A protein surface built from short helices and loops poses a mixed chemical problem. Its nonpolar side chains offer area to bury, but they lie among charged groups and exposed backbone that give up water only at a cost. The surface here belongs to a cyanobacterial queuine tRNA-ribosyltransferase, and the binder is a nanobody. All structures are modeled, so every effect on binding is a prediction, not a measurement.

The target sequence is: MFFYFSGLSEINDALMLKRASVNQVLVNPTKIHLSQGFLKVALDSNAYYHFRYGGTLDVIRYMEIAVSGNYAWISAPDVIGDPETTYQNWLTARRWLKQNFESSPVRMIPVWGWDTPKKFLNHYLQQSRIVGIGGLVMLMRQGKSKNLEERANLLRRGSANAYKILRQLKTLCQQYPQRFHIYGCNWTVALNHLRSLAYSTDSSLAWDGARYGLIIHTRNGKLIRTPAWELEFEGNREARCIACARNIRRFMAKR

The starting nanobody is: QVQLQESGGGLVQPGGSLRLSCAASGSISSLFAMGWYRQDPGKGRELVALIQGSGKTLYAGSVKGRFTISRDNAKNTVYLEMSSLKPEDTAVYYCNANKLRPGEDVEFFWGQGTQVTVSS

Structure prediction before any mutation:
């Protein structure tokens, strides 16, 4: 499974990933400046930002930004909670590429929102080799706690709803093996299950070392989270993030 | 904050050649890409060519093989060498620059446009 590191907010985040020998990142248009020097860069439309903070996506402007850079692939511009507009944006973006170029200068994938009508998923599967599955971040979100030990336990256990969604997602990926990019897969249990089934994913898991004092590492062939104190890890928050990123990269490189 | 000044437009016969120039000034340190668009009256702007900071170029299918985009980084100037010009290349040509804005959407800047007319 191809893995893209996401959740970069500032230049120091990019420097930490480079120190971890990370080669692949996913950014949105507000974060393109952070992607310099990575071997492969994917572009996302920033749909979550527009959903959370308002504003509307300009499809043609996004496409103009996309062709101005050098991306391994780009997300089609999606609208969270509006599968009909999302589908029309996909068609508009494809038409624009066809009208302007003899062959597309970008590899664009459509985005299907989780739990939206399956007719849109079926359309995307017929129109693209790879289909993105979005809208999972809030649905698969683990509990929050200020207590680091409690937070680590919540992140390890998952919720009943998160496990239900994972079973449904795993079944879908088994029906269409190597056809999906899973957006924002911030759960090690999901990564372990989807690793052989999904084509690609992106995740902000590397930052858990800074945020929650965790080390993400491999045990018994699985990616897990462990509190840094349980491992007697000697390092600051930056050292924890670099270790998480390095361990995730190494885990995803193994078969 | 970014100013783009075009020059080099004019009247030319079919099969002729023309060179457009676009000088960038102002807050130019964060420019991501520069390029050329063109517009017929009553129609939307269409992409012609782009050049990235890396030197990578991209051309619209209608101009590929006939137009060449280049950049002089010392002068912060982008050029469009147009050859084998056709009547359908007649348009107002606009210089464009994309500026990266940390935490904000990419900002687009436009020149005032320069007329290119291809007719016998």
């Amino acid at each position: 499974m191809f893995f893209y590191f996401s959740g970069l907010s500032e230049i120091n985040d990019a420097l930490m990933l480079k120190r971890a020998s990370v080669n692949q990142v996913l950014v949105n248009p507000t974060k393109i400046h952070l992607s310099q020097g990575f071997l492969k860069v994917a572009l996302d439309s920033n749909a979550y930002y527009h959903f959370r903070y308002g504003g509307t996506l300009d499809v043609i402007r996004y496409m103009e930004i996309a062709v101005s850079g050098n991306y391994a692939w780009i997300s089609a511009p999606d609208v969270i909670g509006d599968p009909e507009t999302t589908y029309q944006n996909w068609l508009t973006a494809r038409r624009w590429l066809k009208q302007n170029f003899e062959s597309s200068p970008v590899r664009m994938i459509p985005v299907w929102g989780w739990d939206t009508p399956k007719k849109f998923l079926n359309h995307y599967l017929q129109q693209s080799r790879i289909v993105g599955i979005g809208g999972l971040v809030m649905l698969m979100r683990q509990g929050k706690s200020k207590n680091l030990e409690e937070r680590a336990n919540l992140l390890r256990r998952g919720s009943a709803n998160a496990y239900k969604i994972l079973r449904q997602l795993k079944t879908l990926c088994q029906q269409y093996p190597q056809r999906f990019h899973i957006y924002g897969c911030n759960w090690t249990v999901a990564l372990n299950h989807l690793r052989s089934l999904a084509y690609s994913t992106d995740s902000s898991l590397a930052w858990d070392g800074a945020r929650y004092g965790l080390i993400i590492h491999t045990r018994n062939g699985k990616l897990i989270r462990t509190p840094a104190w349980e491992l007697e890890f000697e390092g600051n928050r930056e050292a924890r993030c670099i270790a998480c990123a390095r361990n995730i990269r190494r885990f995803m490189a193994k078969r | 904050q970014v100013q783009l000044q075009e020059s080099g437009g004019g009247l030319v016969q079919p099969g002729g050649s023309l060179r457009l120039s676009c000088a960038a000034s102002g807050s130019i340190s964060s420019l991501f890409a520069m390029g050329w668009y063109r517009q017929d009256p009553g129609k939307g702007r269409e992409l012609v060519a782009l050049i990235q900071g890396s030197g990578k170029t991209l051309y619209a299918g209608s101009v590929k093989g006939r137009f060449t985009i280049s950049r002089d980084n010392a002068k912060n100037t982008v050029y469009l060498e147009m050859s084998s010009l056709k009547p359908e290349d007649t348009a107002v040509y606009y210089c464009n620059a994309n500026k990266l804005r940390p935490g904000e959407d990419v900002e687009f800047f436009w020149g005032q446009g320069t007329q290119v007319t291809v007719s016998s």

Residues are numbered sequentially along each chain, not by an antibody scheme. The site includes the target's helical stretch from R61 to S68, the loop after it, and patches around I32 and F101. Each round is compared with the baseline, the best design up to that point.

The first round makes the replacement E104->K in the binder's CDR3, where the glutamate only grazes target P29 and T30. The variant ranks better and becomes the baseline. Lysine makes the same glancing contact, so the contacts do not explain the gain, though the reversed charge may contribute.

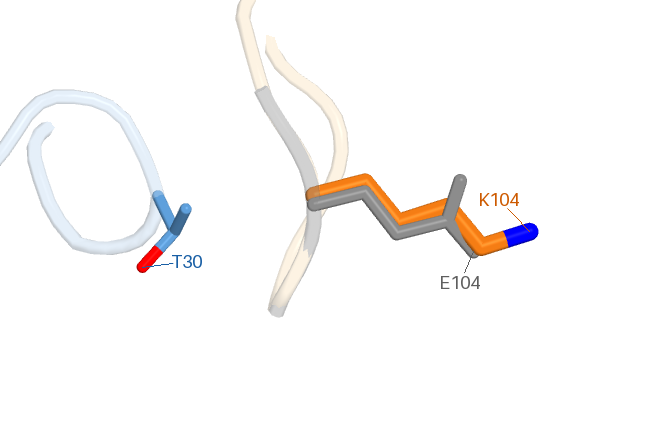
E104->K beside target T30, with the old side chain in gray, the new one in orange and target residues in blue. Here and below, any dashes link polar atoms that lie close in one sampled model; only those that persist from model to model count as bonds in the text.

Round two tries L50->I in CDR2, where the leucine rests against target V67 and S68. Predicted binding is essentially unchanged, and leucine stays. Isoleucine reaches the same residues, suggesting that either shape of this aliphatic side chain will serve.

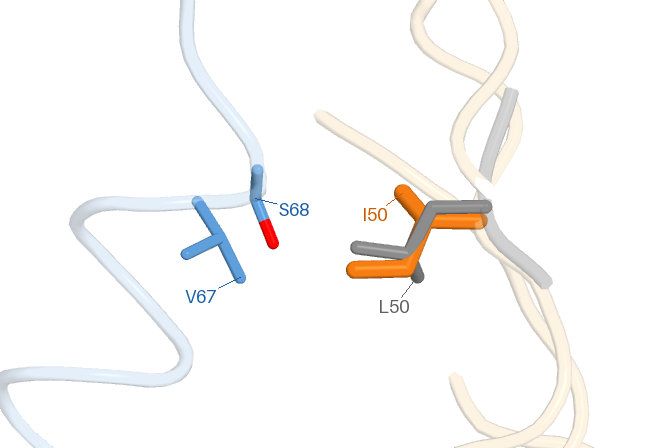
L50->I with target V67 and S68.

In round three, D105->P replaces a CDR3 aspartate that brushes target P29 and T30. The variant ranks about level and is not kept. Proline lightly touches T30 alone, and binder V106 loses its backbone hydrogen bond to target R61. Neither that bond nor the aspartate appears essential.

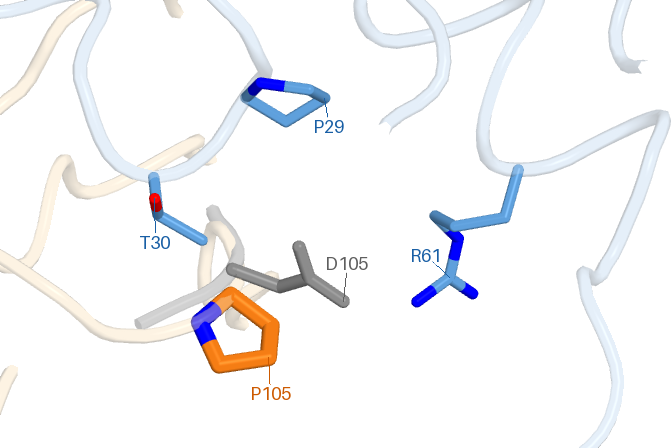
D105->P with target P29, T30 and R61.

Round four combines Q52->G/Y59->M/L100->G. In CDR2, Q52 lies against target S68 and G69 and hydrogen-bonds to their backbone, while Y59 skims target F101. In CDR3, L100 covers target I32 and H33. The variant is expected to be a far weaker binder and is discarded. It cannot be placed reliably on the target. Stripping two interface side chains is a plausible cause, but no single replacement can be blamed.

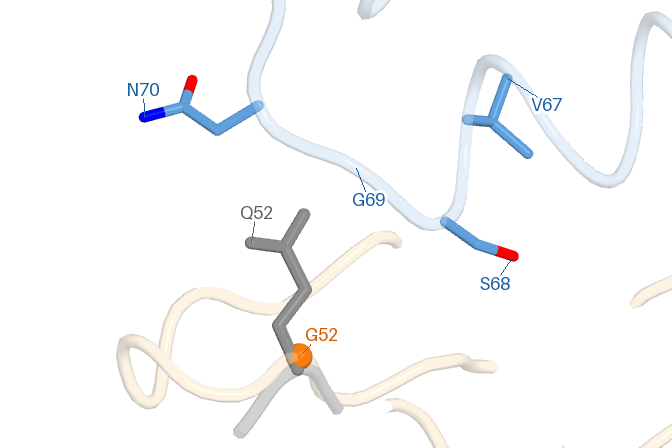
Q52->G, with the variant laid onto the earlier pose beside target V67, S68, G69 and N70.

Round five makes L50->N, exchanging the leucine against target V67 and S68 for an amide of similar size. This is predicted to impair binding severely, so leucine remains. Asparagine keeps S68 but loses V67. Since isoleucine is tolerated, the position probably needs nonpolar surface against the valine.

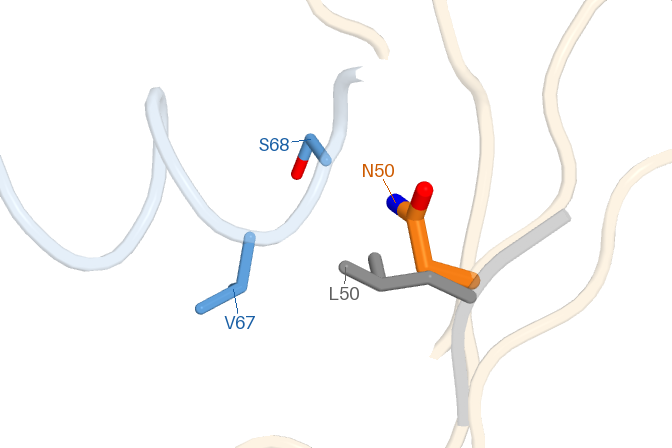
L50->N with target V67 and S68.

In round six, V106->P alters a CDR3 residue that contacts target I65 and forms a backbone hydrogen bond to target R61. The replacement is predicted to boost binding and joins K104 in the baseline. Proline gives up the bond but spans both P29 and I65 of the target. Elsewhere, binder A33 settles against target S68, and binder Q52 trades its backbone partner S68 for V67. Binder K56 loses a hydrogen bond to target N70, and binder L58 leaves target F101. The ring may help by stiffening the loop while extending its nonpolar contact.

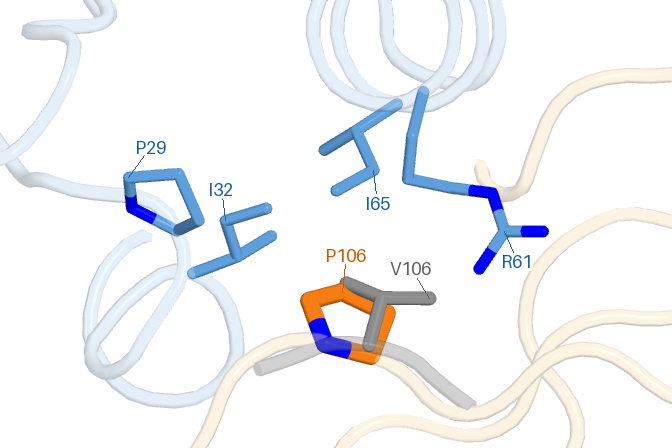
V106->P with target P29, I32, R61 and I65.

Round seven tests P102->T at a CDR3 proline lying against target H33. The ranking hardly moves, and proline is retained. Threonine preserves the contact and adds a hydrogen bond to the histidine, which may only repay the cost of taking both groups out of water.

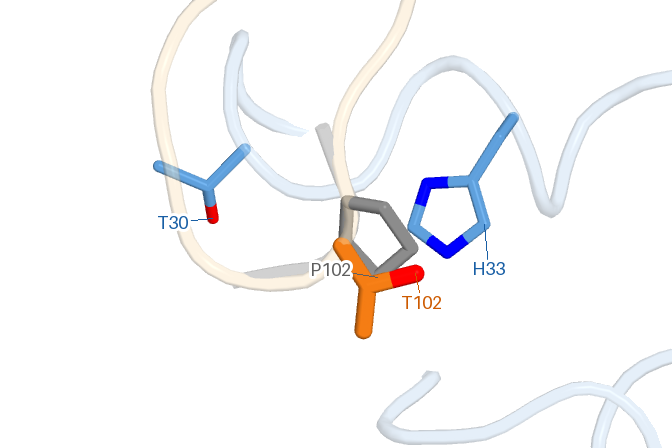
P102->T with target T30 and H33.

Round eight applies L50->N to the baseline that now carries P106, with the leucine still against target V67 and S68. The variant ranks lower and is set aside. Asparagine again loses V67. Binder K56 and L58 recover their contacts with target N70 and F101, but binder F32, A33 and Q52 lose theirs with target G69, S68 and the V67 backbone, respectively. The preference for a nonpolar side chain seems to hold in both backgrounds.

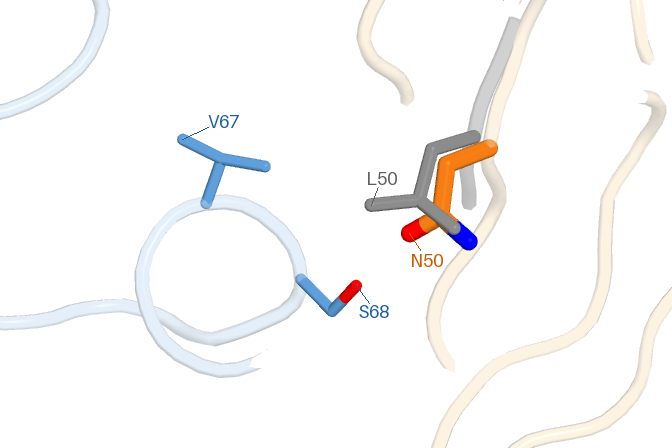
L50->N in the P106 background, with target V67 and S68.

In round nine, F108->E replaces a CDR3 ring that lies across target R61, E64 and I65. Predicted binding stays about the same, and phenylalanine is kept. Glutamate forms a salt bridge with R61, but it leaves I65 and sits near the like charge of E64. Binder N98 shifts its hydrogen bond from target S68 to R61, which also bonds to the backbone of binder P106. The polar gains apparently offset the repulsion and lost packing.

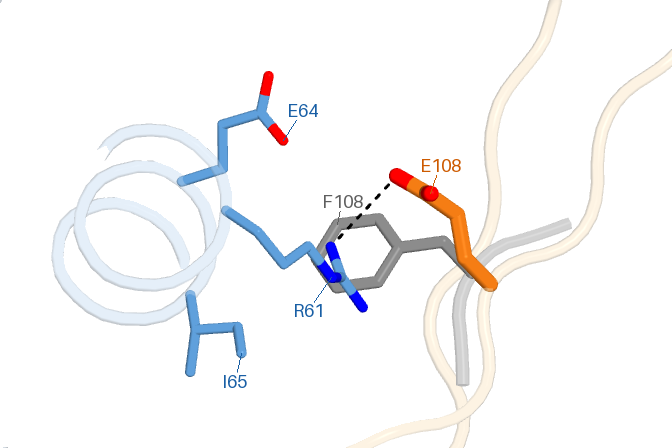
F108->E with target R61, E64 and I65.

Round ten introduces Q52->H/K104->M/P106->F. Beforehand, binder Q52 hydrogen-bonds to the backbone of target V67, G69 and N70, binder K104 grazes target P29 and T30, and binder P106 rests on target P29 and I65. The combination ranks far worse and is dropped. No dependable bound arrangement emerges. Histidine may fail to reproduce the glutamine's bonds, or phenylalanine may crowd the proline's place, but these effects cannot be separated.

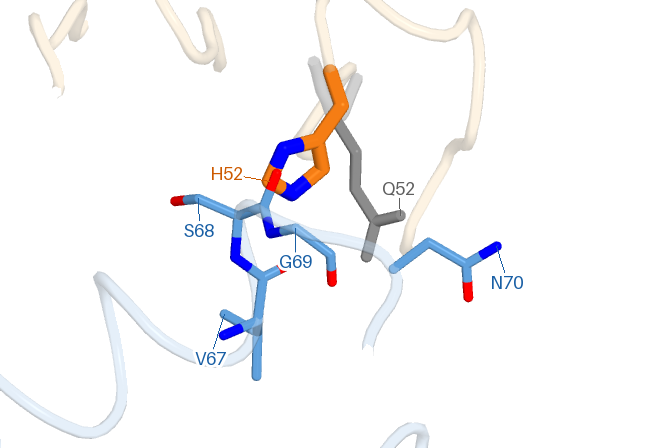
Q52->H, with the variant laid onto the earlier pose beside target V67, S68, G69 and N70.

Round eleven rewrites the tip of CDR3 with P102->R/G103->T/K104->P. Here P102 touches target H33, G103 makes a backbone-to-backbone hydrogen bond with target T30, and K104 is peripheral. The change is predicted to diminish binding greatly and is not adopted. The models give no trustworthy placement. Moving a proline and removing a glycine alter the conformations open to a loop, so the turn that meets T30 may be lost.

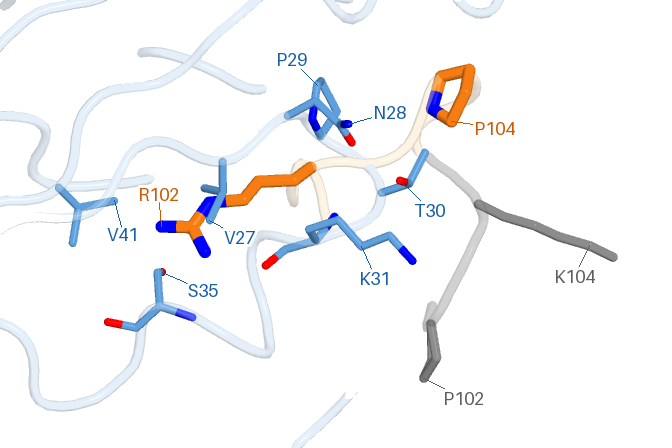
P102->R and K104->P, with the variant laid onto the earlier pose near target residues including P29, T30 and K31.

In round twelve, L100->F changes the binder leucine covering target I32 and H33. The result is expected to be a much weaker binder, and leucine stays. The ring keeps both contacts and also reaches target Q36. However, binder F32 leaves target G69, and binder Q52 switches from the target's V67 backbone back to S68, while binder K56 and L58 regain their earlier contacts. The extra bulk probably nudges the nanobody into a poorer fit.

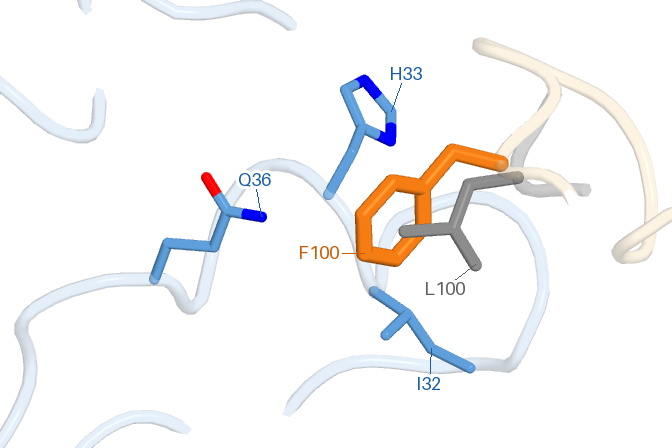
L100->F with target I32, H33 and Q36.

Round thirteen makes L50->Y/G53->S/R101->Q. Binder L50 contacts target V67 and S68, binder G53 shares a backbone hydrogen bond with S68, and binder R101 brushes target T30. The variant ranks far lower and is rejected. Tyrosine loses V67, serine has no steady contact, and glutamine still only brushes T30. Binder A33 also parts from S68, and binder Q52 from the V67 backbone, although binder L58 regains target F101. The loss of V67 echoes the asparagine variants, but the glycine replacement could matter as much.

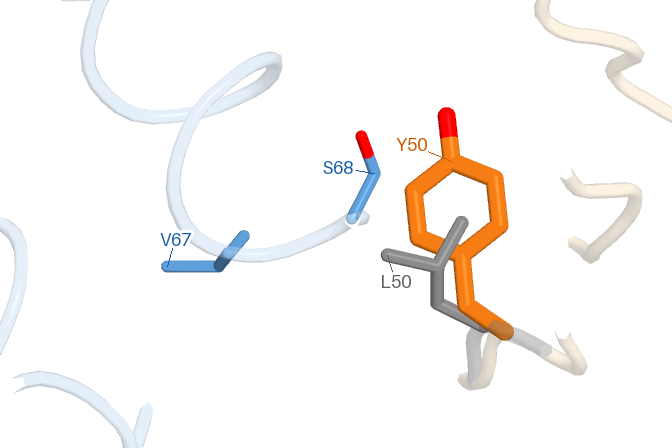
L50->Y with target V67 and S68.

Round fourteen brings together L31->M/T57->K/N98->I. Neither L31 in CDR1 nor T57 in CDR2 touches the target steadily, while N98 in CDR3 hydrogen-bonds to target S68. The set is predicted to improve binding, and all three enter the baseline. Methionine and lysine also lack steady contact, and isoleucine merely grazes target E64 and S68. The asparagine's bond is evidently dispensable in this setting, but the contacts do not show which replacement helps or why.

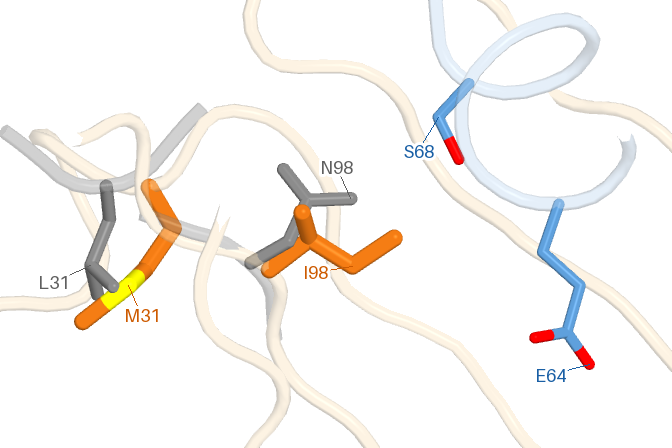
N98->I and L31->M with target E64 and S68.

In round fifteen, A33->L changes the CDR1 alanine whose methyl group meets target S68. This is predicted to impair binding sharply, so alanine remains. Leucine still touches S68, but binder F32 loses target G69, and binder Q52 loses its bonds to the backbone of target V67 and G69. The larger side chain likely acts as a wedge, holding its neighbors away from the helix end.

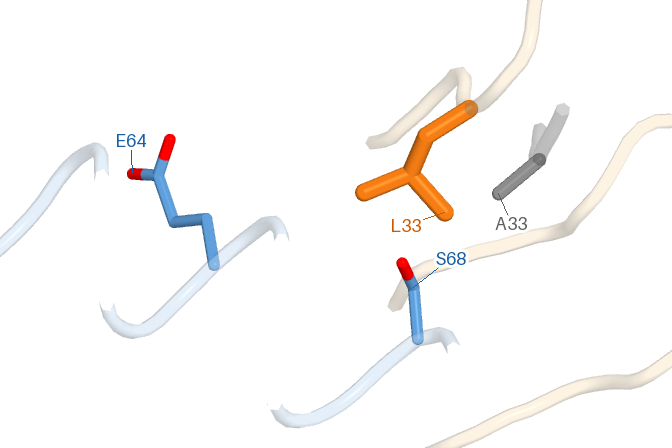
A33->L with target E64 and S68.

Round sixteen examines F32->Y in CDR1, where the ring lies against target I32, S68 and G69. The variant ranks about the same and is not carried forward. Tyrosine keeps these contacts, adds packing with target I65, and hydrogen-bonds to target Y71 and the backbone of I65 and G69. Desolvating the hydroxyl and its partners may cancel what the bonds earn.

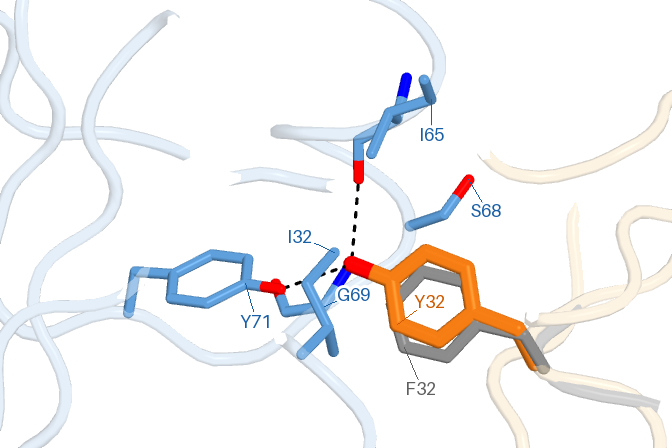
F32->Y with target I32, I65, S68, G69 and Y71.

Round seventeen tries L100->V, again at the binder leucine over target I32 and H33. No clear change in binding is predicted, and the baseline stands. Valine reaches both residues, so this position seems to accept a smaller aliphatic group much more readily than an aromatic ring.

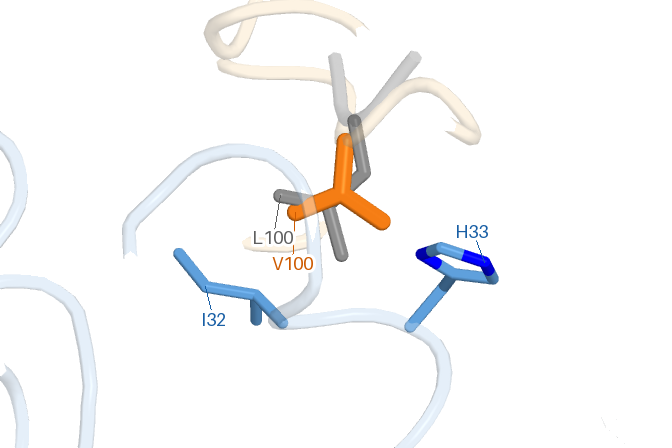
L100->V with target I32 and H33.

The best design overall is the baseline from round fourteen, carrying L31->M/T57->K/N98->I/E104->K/V106->P. It is expected to be a much stronger binder than the starting nanobody, and its interface is modeled with confidence.

Its sequence is: QVQLQESGGGLVQPGGSLRLSCAASGSISSMFAMGWYRQDPGKGRELVALIQGSGKKLYAGSVKGRFTISRDNAKNTVYLEMSSLKPEDTAVYYCNAIKLRPGKDPEFFWGQGTQVTVSS

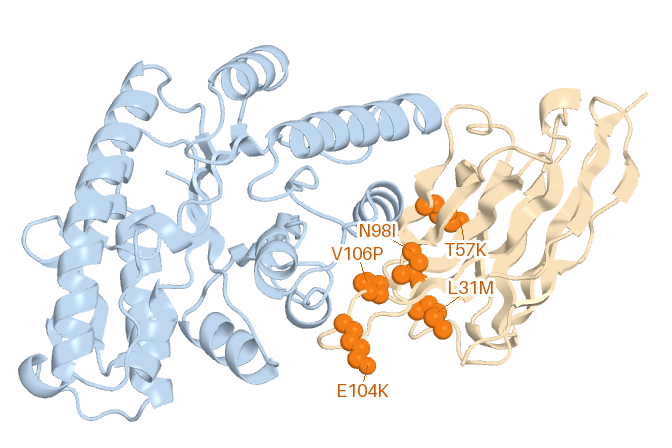
The whole final complex, with the target in pale blue, the binder in pale orange and side chains that differ from the start as orange spheres.

The predictions favor a close fit around target V67, S68 and G69. On the binder, that means an aromatic ring at 32, a small residue at 33 and leucine or isoleucine at 50. Q52, which bonds to the target backbone, and G53 are prudent to keep, though both were changed only in combinations. Along CDR3, the models favor a modest aliphatic group at 100 against target I32 and H33, and proline at 106 against target P29 and I65. They also prefer lysine to glutamate at 104, and retain G103 bonded to target T30. Binder position 108 accepts either a ring or a glutamate paired with target R61.

Binder Y37, R45, L47, L58 and G61 complete the modeled interface at target E64, V67, N100, F101 and P105, but their preferences are untested. The changes to avoid are added bulk at binder positions 33 and 100, a polar amide at 50, and wholesale rewriting of the CDR3 tip. Extra hydrogen bonds alone bring no predicted gain here, and preserving the snug fit appears to matter more.